Substitutions in a nanobody against ICEBs1 excisionase

Our starting design is a 120-residue nanobody that sits against the bacterial protein ICEBs1 excisionase, using all three CDR loops and part of its framework. Every structure and binding outcome here is computed from modelled complexes rather than measured.

Target: MEKSKKMYVTAEEAAEMLGVSTGYAYKIIRGLNEELKVKGYRTICGKVPTKYFKEKFYGLTVTV

Starting design: QLQLVESGGGLVQPGGSLRLSCEASGFTSSDSMDAWYRQAPGKQRELVAFINDVDNRFYADSVKGRFTISRDNAKNTVYLQMNSLRPEDTAIYYCAKLNDTSDEGIRFYWGKGTPVTVSS

Predicted structure:
């Protein structure tokens, strides 16, 4: 069910892309979501919009 | 109080080398990712290289084999060795640190940037 929705990057996916533990990835996603909240967007705990994640890590070959 | 200061930028001929340094101060957590980004005029800021929290290194395809990221945690300093420079490497280079300094998760901290110009 989760795979039918491609609009968000999960902590597990971010951990894989960045080579960090899942716990560290959760902290990164929380920080990104705090940035989005300051900009006035709604956020979902534990995941971050794919567009925003790619914006912050643009240039990385995270297509791995 | 939290500060990142880049140095080592400048003007260099194509094929030349520069070494950028980024000294961090005021950070209390040792678990961090350190990165170099660059932004050329009219372009989106792009990630060039990063070291993750377990010391694995990643590079953009455009710089792989030419640039090397490293860090010295005892000096709180991150380096970018840039070899075989090309005109398309011209940009302002920013160091960034992702560090857990708040209850709101890991935050990005940015330096002010150091300009690099590669001109024939």
């Amino acid at each position: 069910m989760e795979k039918s929705k491609k609009m968000y990057v999960t902590a597990e996916e971010a951990a894989e892309m960045l080579g960090v533990s899942t716990g560290y990835a959760y902290k990164i996603i929380r920080g990104l979501n705090e940035e989005l909240k300051v900009k006035g967007y709604r956020t979902i705990c534990g995941k971050v919009p794919t567009k925003y994640f790619k914006e912050k890590f643009y240039g990385l070959t995270v297509t791995v | 109080q939290l500060q990142l200061v880049e140095s080592g930028g400048g003007l260099v001929q194509p094929g030349g080398s520069l070494r950028l340094s980024c000294e961090a101060s005021g950070f209390t957590s040792s678990d961090s990712m350190d990165a170099w980004y660059r932004q050329a005029p009219g372009k989106q800021r792009e990630l060039v290289a990063f070291i993750n929290d377990v010391d694995n290194r990643f590079y953009a395809d455009s710089v792989k084999g030419r640039f090397t990221i490293s860090r010295d945690n005892a000096k709180n300093t991150v380096y970018l060795q840039m070899n075989s420079l090309r005109p398309e490497d011209t940009a302002i280079y920013y160091c960034a640190k992702l560090n857990d300094t708040s209850d709101e998760g890991i935050r990005f901290y940015w330096g002010k940037g150091t300009p690099v110009t590669v001109s024939s």

Numbering is sequential along each chain, not by an antibody scheme. The binder's CDR1 and CDR2 gather around target Leu18, Gly19, Val20 and Tyr24. CDR3 follows the target helix from Tyr24 to Glu34 and reaches across to Phe57, while the framework meets the target from Lys56 to Thr61. Each mutant is compared with the baseline, the best design so far.

How would binding shift if the binder took on Met33→Leu + Glu104→Tyr + Ile106→Lys? It is predicted to weaken. In the baseline, CDR1's Met33 touches target Leu18 and Tyr24. In CDR3, Glu104 lies beside target Glu34, and Ile106 rests against target Tyr24, Lys27 and Ile28. The mutant cannot be placed reliably, but lysine would plausibly bring an unwelcome charge to a largely nonpolar spot beside another lysine.

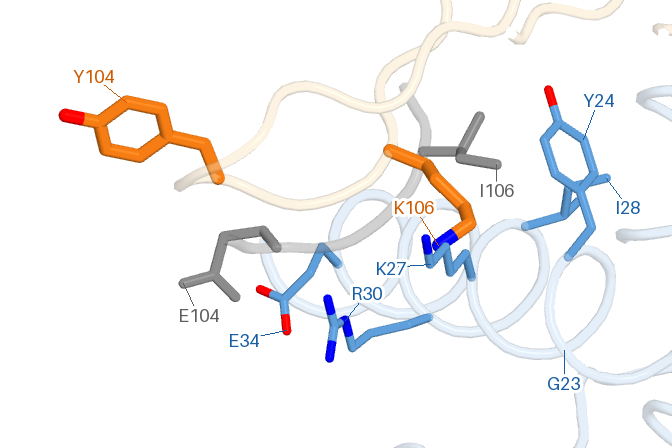
Ile106→Lys + Glu104→Tyr are overlaid on the earlier pose near target Tyr24, Lys27, Ile28 and Glu34, with old side chains gray, new ones orange and target residues blue. Each close-up shows one of several predicted models, with close polar atoms joined by dashes; the description keeps to bonds found in a majority of the models.

How does Ser32→Leu + Glu104→Tyr + Phe108→Arg bind compared with the baseline? More weakly, the prediction says. CDR1's Ser32 only grazes target Tyr24, whereas CDR3's Phe108 leans on target Lys56 and Phe57. The new contacts are uncertain. Putting arginine beside that lysine may cost more than is gained by removing the binder's negative charge near target Glu34.

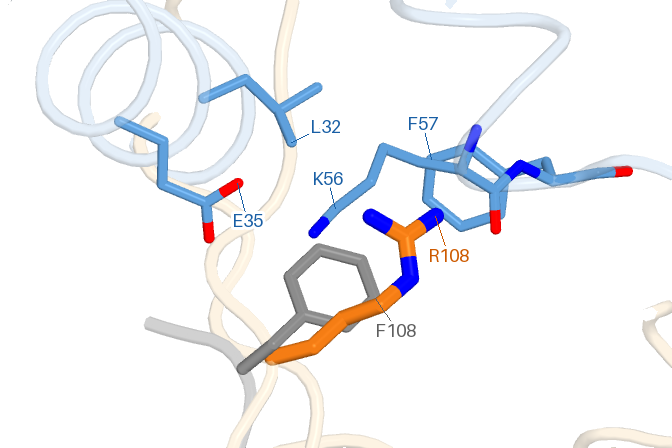
Phe108→Arg is overlaid on the earlier pose among target Leu32, Glu35, Lys56 and Phe57.

Can you tell how binding shifts, if at all, with Asn52→Ser + Val54→Phe + Asp100→Gly? Predicted binding shifts downward. In CDR2, Asn52 hydrogen-bonds to the backbone of target Leu18 and Gly19, and Val54 brushes that glycine. CDR3's Asp100 forms a salt bridge with target Lys27. No dependable arrangement emerges for the mutant, but glycine cannot keep the bridge, and serine may be too short for the hydrogen bonds.

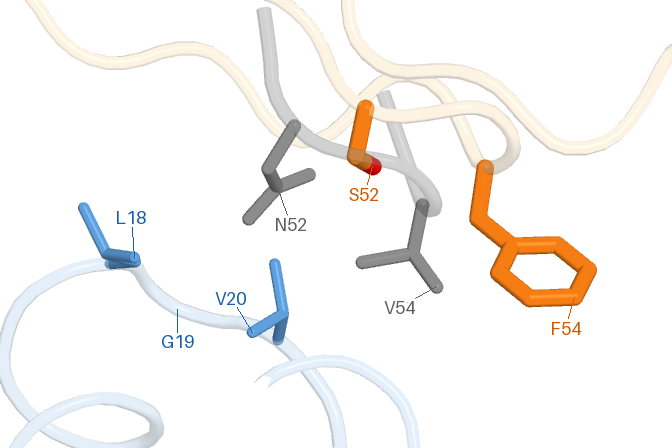
Asn52→Ser + Val54→Phe appear beside target Leu18, Gly19 and Val20.

Does Ser32→Thr + Glu104→Thr + Ile106→Asp improve complementarity at the interface? No, modelled binding worsens. The threonines replace a residue skimming target Tyr24 and an acid beside target Glu34. With the mutant's placement unresolved, we can only suspect the aspartate, which offers a water-loving charge where isoleucine covers target Tyr24 and Ile28.

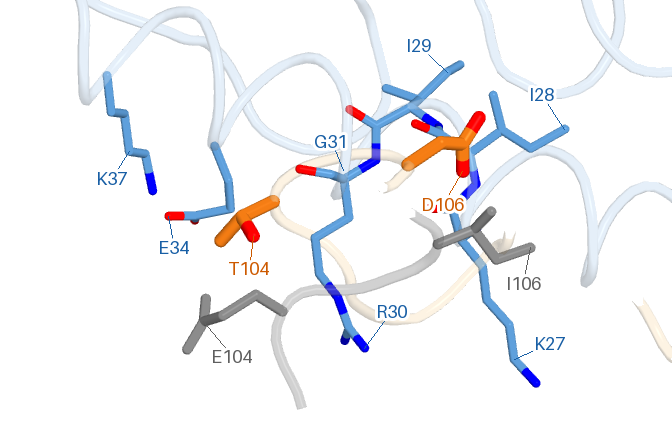
Ile106→Asp + Glu104→Thr are superimposed on the earlier pose near target Lys27, Ile28, Arg30 and Glu34.

True or false: would Asp53→Trp + Phe108→Gln outperform the baseline? False, it is expected to underperform. CDR2's Asp53 sits against target Val20 and Tyr24, where tryptophan may be too bulky. Glutamine, meanwhile, removes the ring that meets target Phe57. Either could matter, and the modelled complex is too uncertain to separate them.

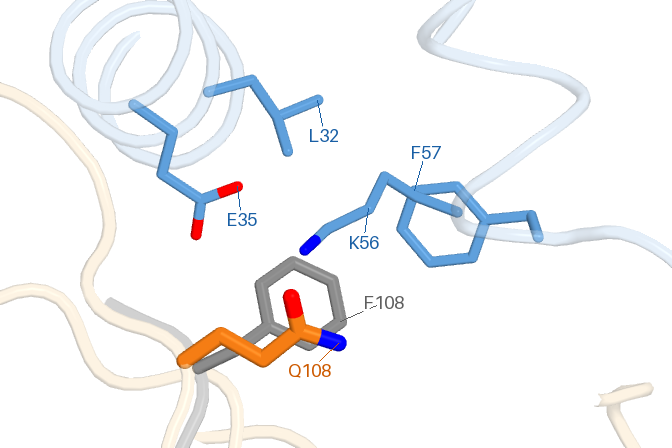
Phe108→Gln is laid onto the earlier pose beside target Leu32, Lys56 and Phe57.

Is Tyr59→Thr + Phe108→Leu affinity-enhancing, affinity-reducing or affinity-neutral? Affinity-reducing, by prediction. CDR2's Tyr59 hardly reaches target Thr61, so Phe108 is the binder's more substantial contact here. Leucine is still nonpolar, which suggests that target Lys56 and Phe57 prefer a broad, flat ring. However, we lack a trustworthy structure, and the tyrosine could also support the binder's own fold.

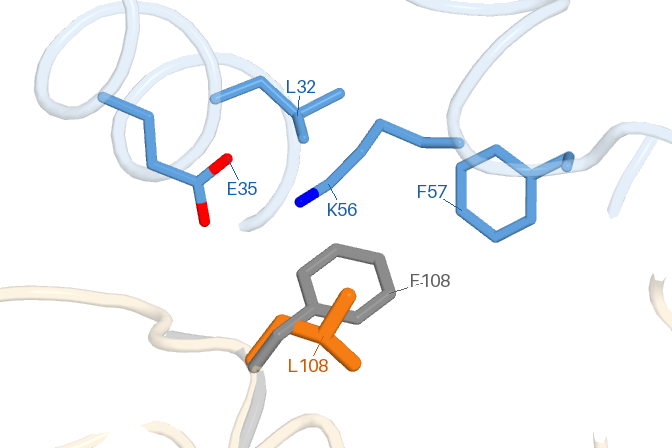
Phe108→Leu is overlaid on the earlier pose near target Leu32, Lys56 and Phe57.

What would happen to binding with Phe58→Ile + Phe108→Gln? It would likely weaken, according to the model. The binder gives up a CDR2 ring against target Leu18 and a CDR3 ring against target Lys56 and Phe57. Where the replacements settle is unclear, but lost nonpolar contact is a reasonable explanation.

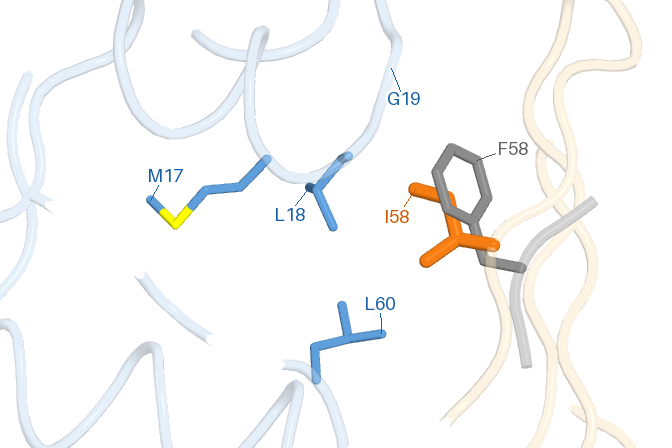
Phe58→Ile is shown with target Met17, Leu18, Gly19 and Leu60.

How does Asp53→Asn + Val54→Arg compare with the baseline, still our starting design? It is predicted to bind far more tightly. In CDR2, Asn53 keeps the contact with target Tyr24 but leaves Val20. Where valine only brushes target Gly19, Arg54 lies along target Val20 and Ser21. Elsewhere, binder Met33 gains target Ile28 while losing Leu18 and its hydrogen bond to Tyr24, and binder Leu47 loses target Leu60.

Arginine forms no salt bridge here, so its reach may be what helps, and neutral asparagine may be easier to bury than aspartate. We cannot divide the credit. Both carry forward into the new baseline.

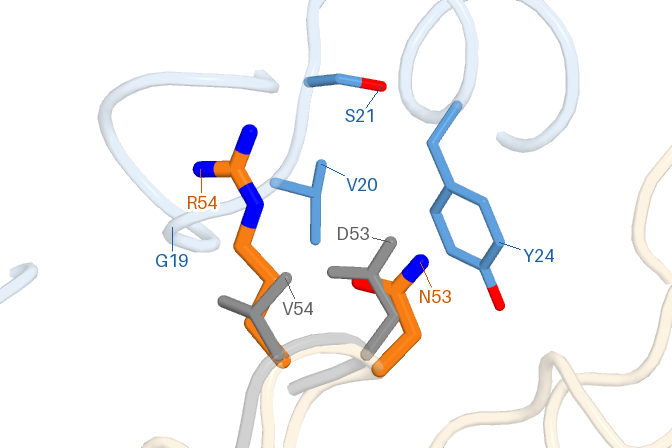
Asp53→Asn + Val54→Arg appear with target Gly19, Val20, Ser21 and Tyr24.

Which way, if any, does binding move with Asp31→Asn + Phe58→Tyr + Thr101→Val? Computed binding moves upward. Binder Phe58 touches target Leu18, whereas the tyrosine rests on target Leu60 and hydrogen-bonds to the backbone of target Gly59 and Thr61. CDR1's Asn31 holds target Tyr24 just as the aspartate does, and CDR3 position 101 has no lasting contact either way. Binder Met33 regains target Leu18 and its hydrogen bond to Tyr24, giving up its packing against Tyr24 and Ile28, and binder Leu47 recovers target Leu60.

A hydroxyl that anchors the target's loop is the likeliest explanation, though it is not tested alone. All three substitutions join the baseline.

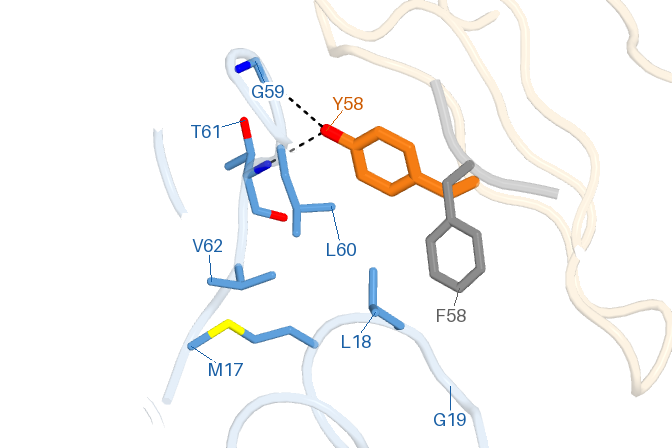
Phe58→Tyr is shown with target Leu18, Gly59, Leu60 and Thr61.

Does Asn56→Ser + Gly105→Tyr + Ile106→Leu improve the fit? No, predicted binding is about the same. In CDR3, Tyr105 lies against target Arg30, Gly31 and Glu34, on a helix the glycine only skims, and Leu106 keeps isoleucine's contacts. CDR2's Ser56 drops a faint touch on target Gly19. Binder Glu104 gains a hydrogen bond to target Arg30, but binder Met33 loses target Leu18, and binder Leu98 loses target Tyr24 and Phe57. Gains and losses may cancel, and the baseline stays.

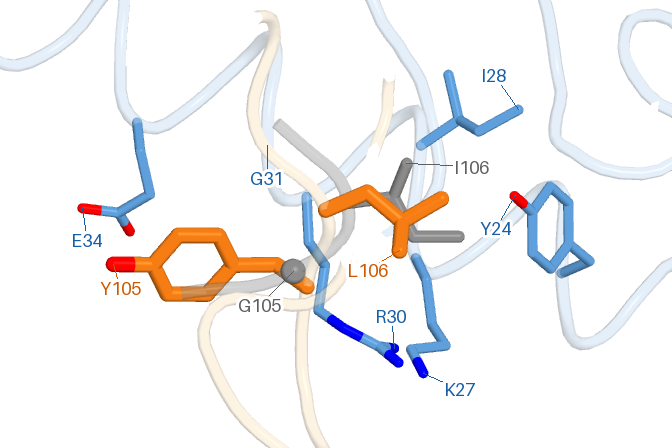
Ile106→Leu + Gly105→Tyr appear beside target Tyr24, Lys27, Ile28, Arg30, Gly31 and Glu34.

Is it true that Ser32→Val + Leu98→Phe would beat the baseline? No, it is predicted to fall far short. Binder Ser32 is marginal to the interface, but CDR3's Leu98 nestles against target Ile28 and Phe57 while its backbone hydrogen-bonds to target Tyr24. The mutant finds no convincing position, perhaps because a rigid ring overfills that space.

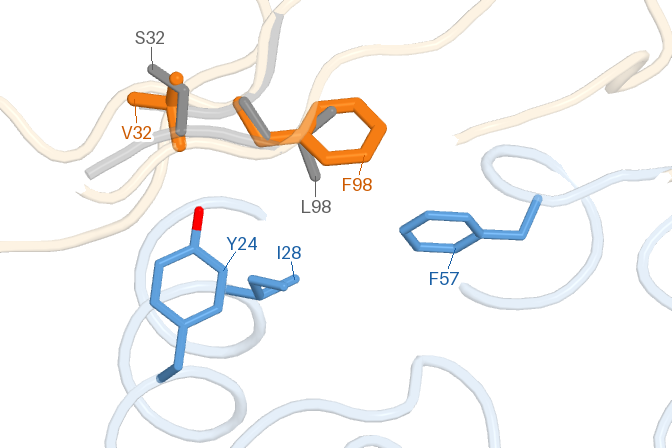
Leu98→Phe + Ser32→Val are superimposed on the earlier pose near target Tyr24, Ile28 and Phe57.

Would you class Asp55→Gly + Ile106→Val as enhancing, reducing or neutral for affinity? Reducing, in the computed comparison. CDR2 position 55 has no stable target contact before or after, and binder Val106 keeps isoleucine's partners, so these contacts alone do not explain it. Elsewhere, binder Leu98, Asp103 and Arg107 lose target Ile28, Arg30 and Gly31 respectively, although binder Met33 and Asp100 add contact with target Tyr24 and Lys27. The shorter valine may loosen CDR3, or glycine may make CDR2 too flexible.

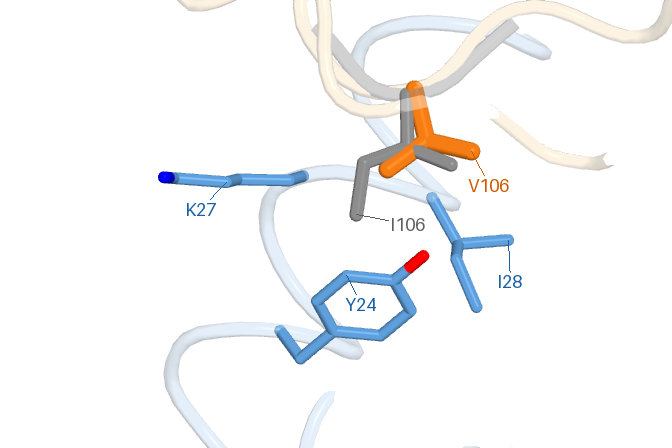
Ile106→Val is shown against target Tyr24, Lys27 and Ile28.

How would binding respond to Asn31→Trp + Ile106→Trp? It is expected to weaken sharply. Both original binder residues touch target Tyr24, and Ile106 also shares a backbone hydrogen bond with target Lys27. Such bonds need a close approach, which bulky tryptophans could prevent, although the mutant's geometry remains undetermined.

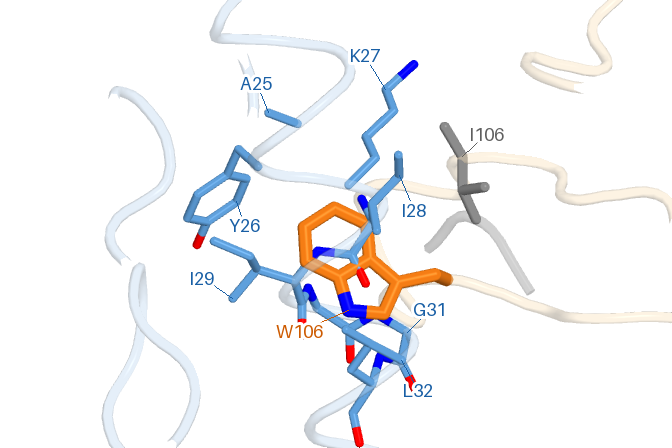
Ile106→Trp is laid onto the earlier pose near target Lys27, Ile28, Gly31 and Leu32.

How does Asn52→Ile + Leu98→Ile bind relative to the baseline? Far more weakly, by prediction. Binder Asn52 now touches target Val20 as well as bonding to the backbone of target Leu18 and Gly19, and isoleucine's side chain cannot make those bonds. At binder position 98, branching nearer the backbone may spoil the fit against target Ile28 and Phe57. There is no reliable structure to check either idea.

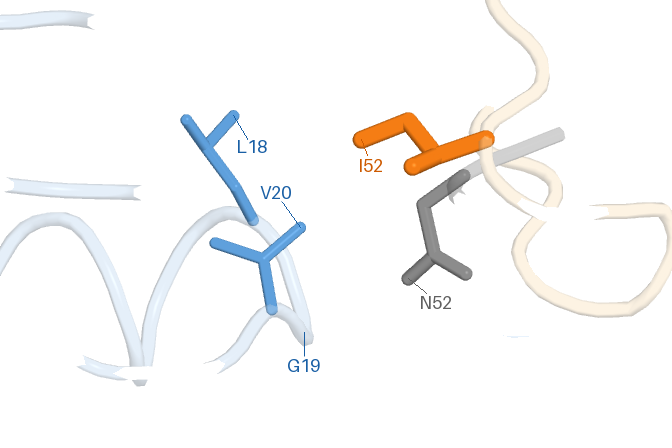
Asn52→Ile appears with target Leu18, Gly19 and Val20.

Can you say whether binding shifts with Asn52→Phe + Asn53→Tyr? Modelled binding shifts steeply downward. These compact CDR2 amides sit against the target's Leu18 to Val20 stretch and Tyr24. The mutant cannot be positioned with confidence, but the rings probably crowd this surface while sacrificing the hydrogen bonds of binder Asn52.

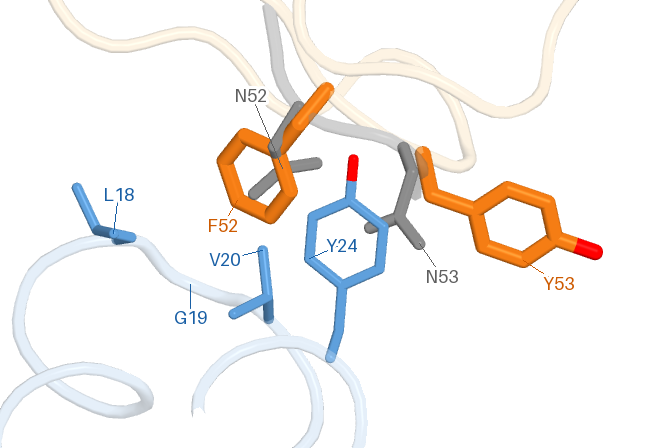
Asn52→Phe + Asn53→Tyr are overlaid on the earlier pose beside target Leu18, Gly19, Val20 and Tyr24.

Does Tyr58→Phe + Ile106→Val make the surfaces more complementary? No, predicted binding becomes much worse. Binder Phe58 returns to target Leu18, abandoning target Leu60 and the bonds to Gly59 and Thr61. Binder Val106 keeps isoleucine's contacts, yet binder Leu98 again loses target Ile28, and binder Met33 trades target Leu18 and its hydrogen bond to Tyr24 for packing against that tyrosine. The earlier mutant containing Val106 suffers less, which points to the missing hydroxyl as an important part of this loss.

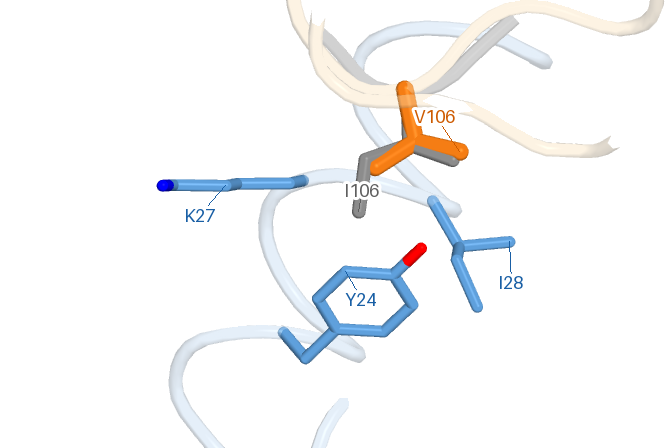
Ile106→Val is drawn with target Tyr24, Lys27 and Ile28.

True or false: would Tyr58→Arg + Asp100→Ser outperform the baseline? False, it is computed to underperform. Binder Arg58 hydrogen-bonds to the backbone of target Met17 instead of holding the Gly59 to Thr61 loop, and binder Ser100 loses the salt bridge to target Lys27. Binder Leu98 also loses its bond to target Tyr24. Added packing by binder Met33, Leu47 and Phe50 apparently fails to compensate.

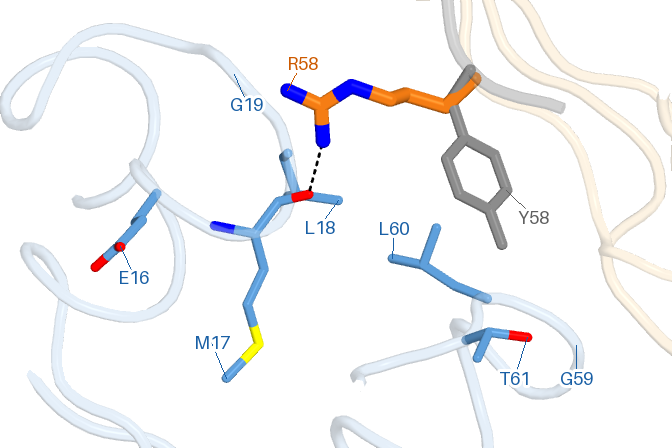
Tyr58→Arg is shown with target Met17, Leu18, Gly59, Leu60 and Thr61.

The best design overall therefore carries Asp31→Asn + Asp53→Asn + Val54→Arg + Phe58→Tyr + Thr101→Val. It is predicted to bind far better than the start, with moderate confidence in its modelled interface.

Final design: QLQLVESGGGLVQPGGSLRLSCEASGFTSSNSMDAWYRQAPGKQRELVAFINNRDNRYYADSVKGRFTISRDNAKNTVYLQMNSLRPEDTAIYYCAKLNDVSDEGIRFYWGKGTPVTVSS

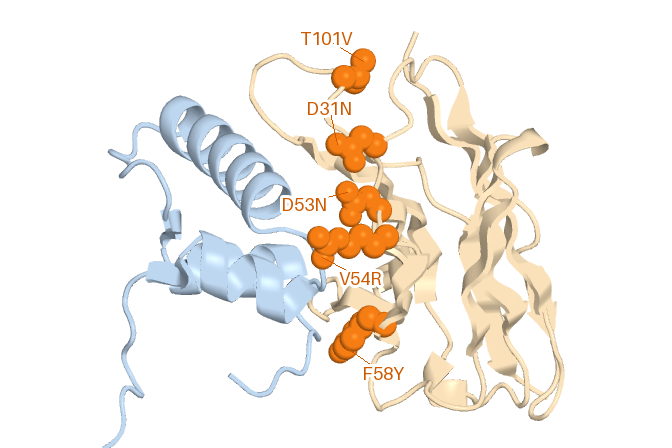
The whole final complex shows the target in pale blue and the binder in pale orange, with side chains that differ from the start as orange spheres.

So what does this target want from a binder? In CDR2, the predictions favor Asn52 and Tyr58, whose polar groups reach the target backbone at Leu18 and Gly19 and at Gly59 and Thr61. They also favor the binder's pairing of small, neutral Asn53 with long Arg54, beside target Tyr24, Val20 and Ser21.

In CDR3, they favor closely fitted nonpolar side chains: Leu98, Ile106 and aromatic Phe108 over the target patch around Ile28 and Phe57, with binder Asp100 supplying an acid for target Lys27. The backbones of binder Asn31 and Met33 hold target Tyr24, and the framework, never varied here, holds target Lys56 and Tyr58.

Because the substitutions come in groups, each preference is an inference. Still, the predictions lean against charge or great bulk at binder position 106, reshaping Leu98, removing the ring at 108, putting large aromatics at 52 or 53, and giving up the side-chain hydrogen bonds at 52 and 58.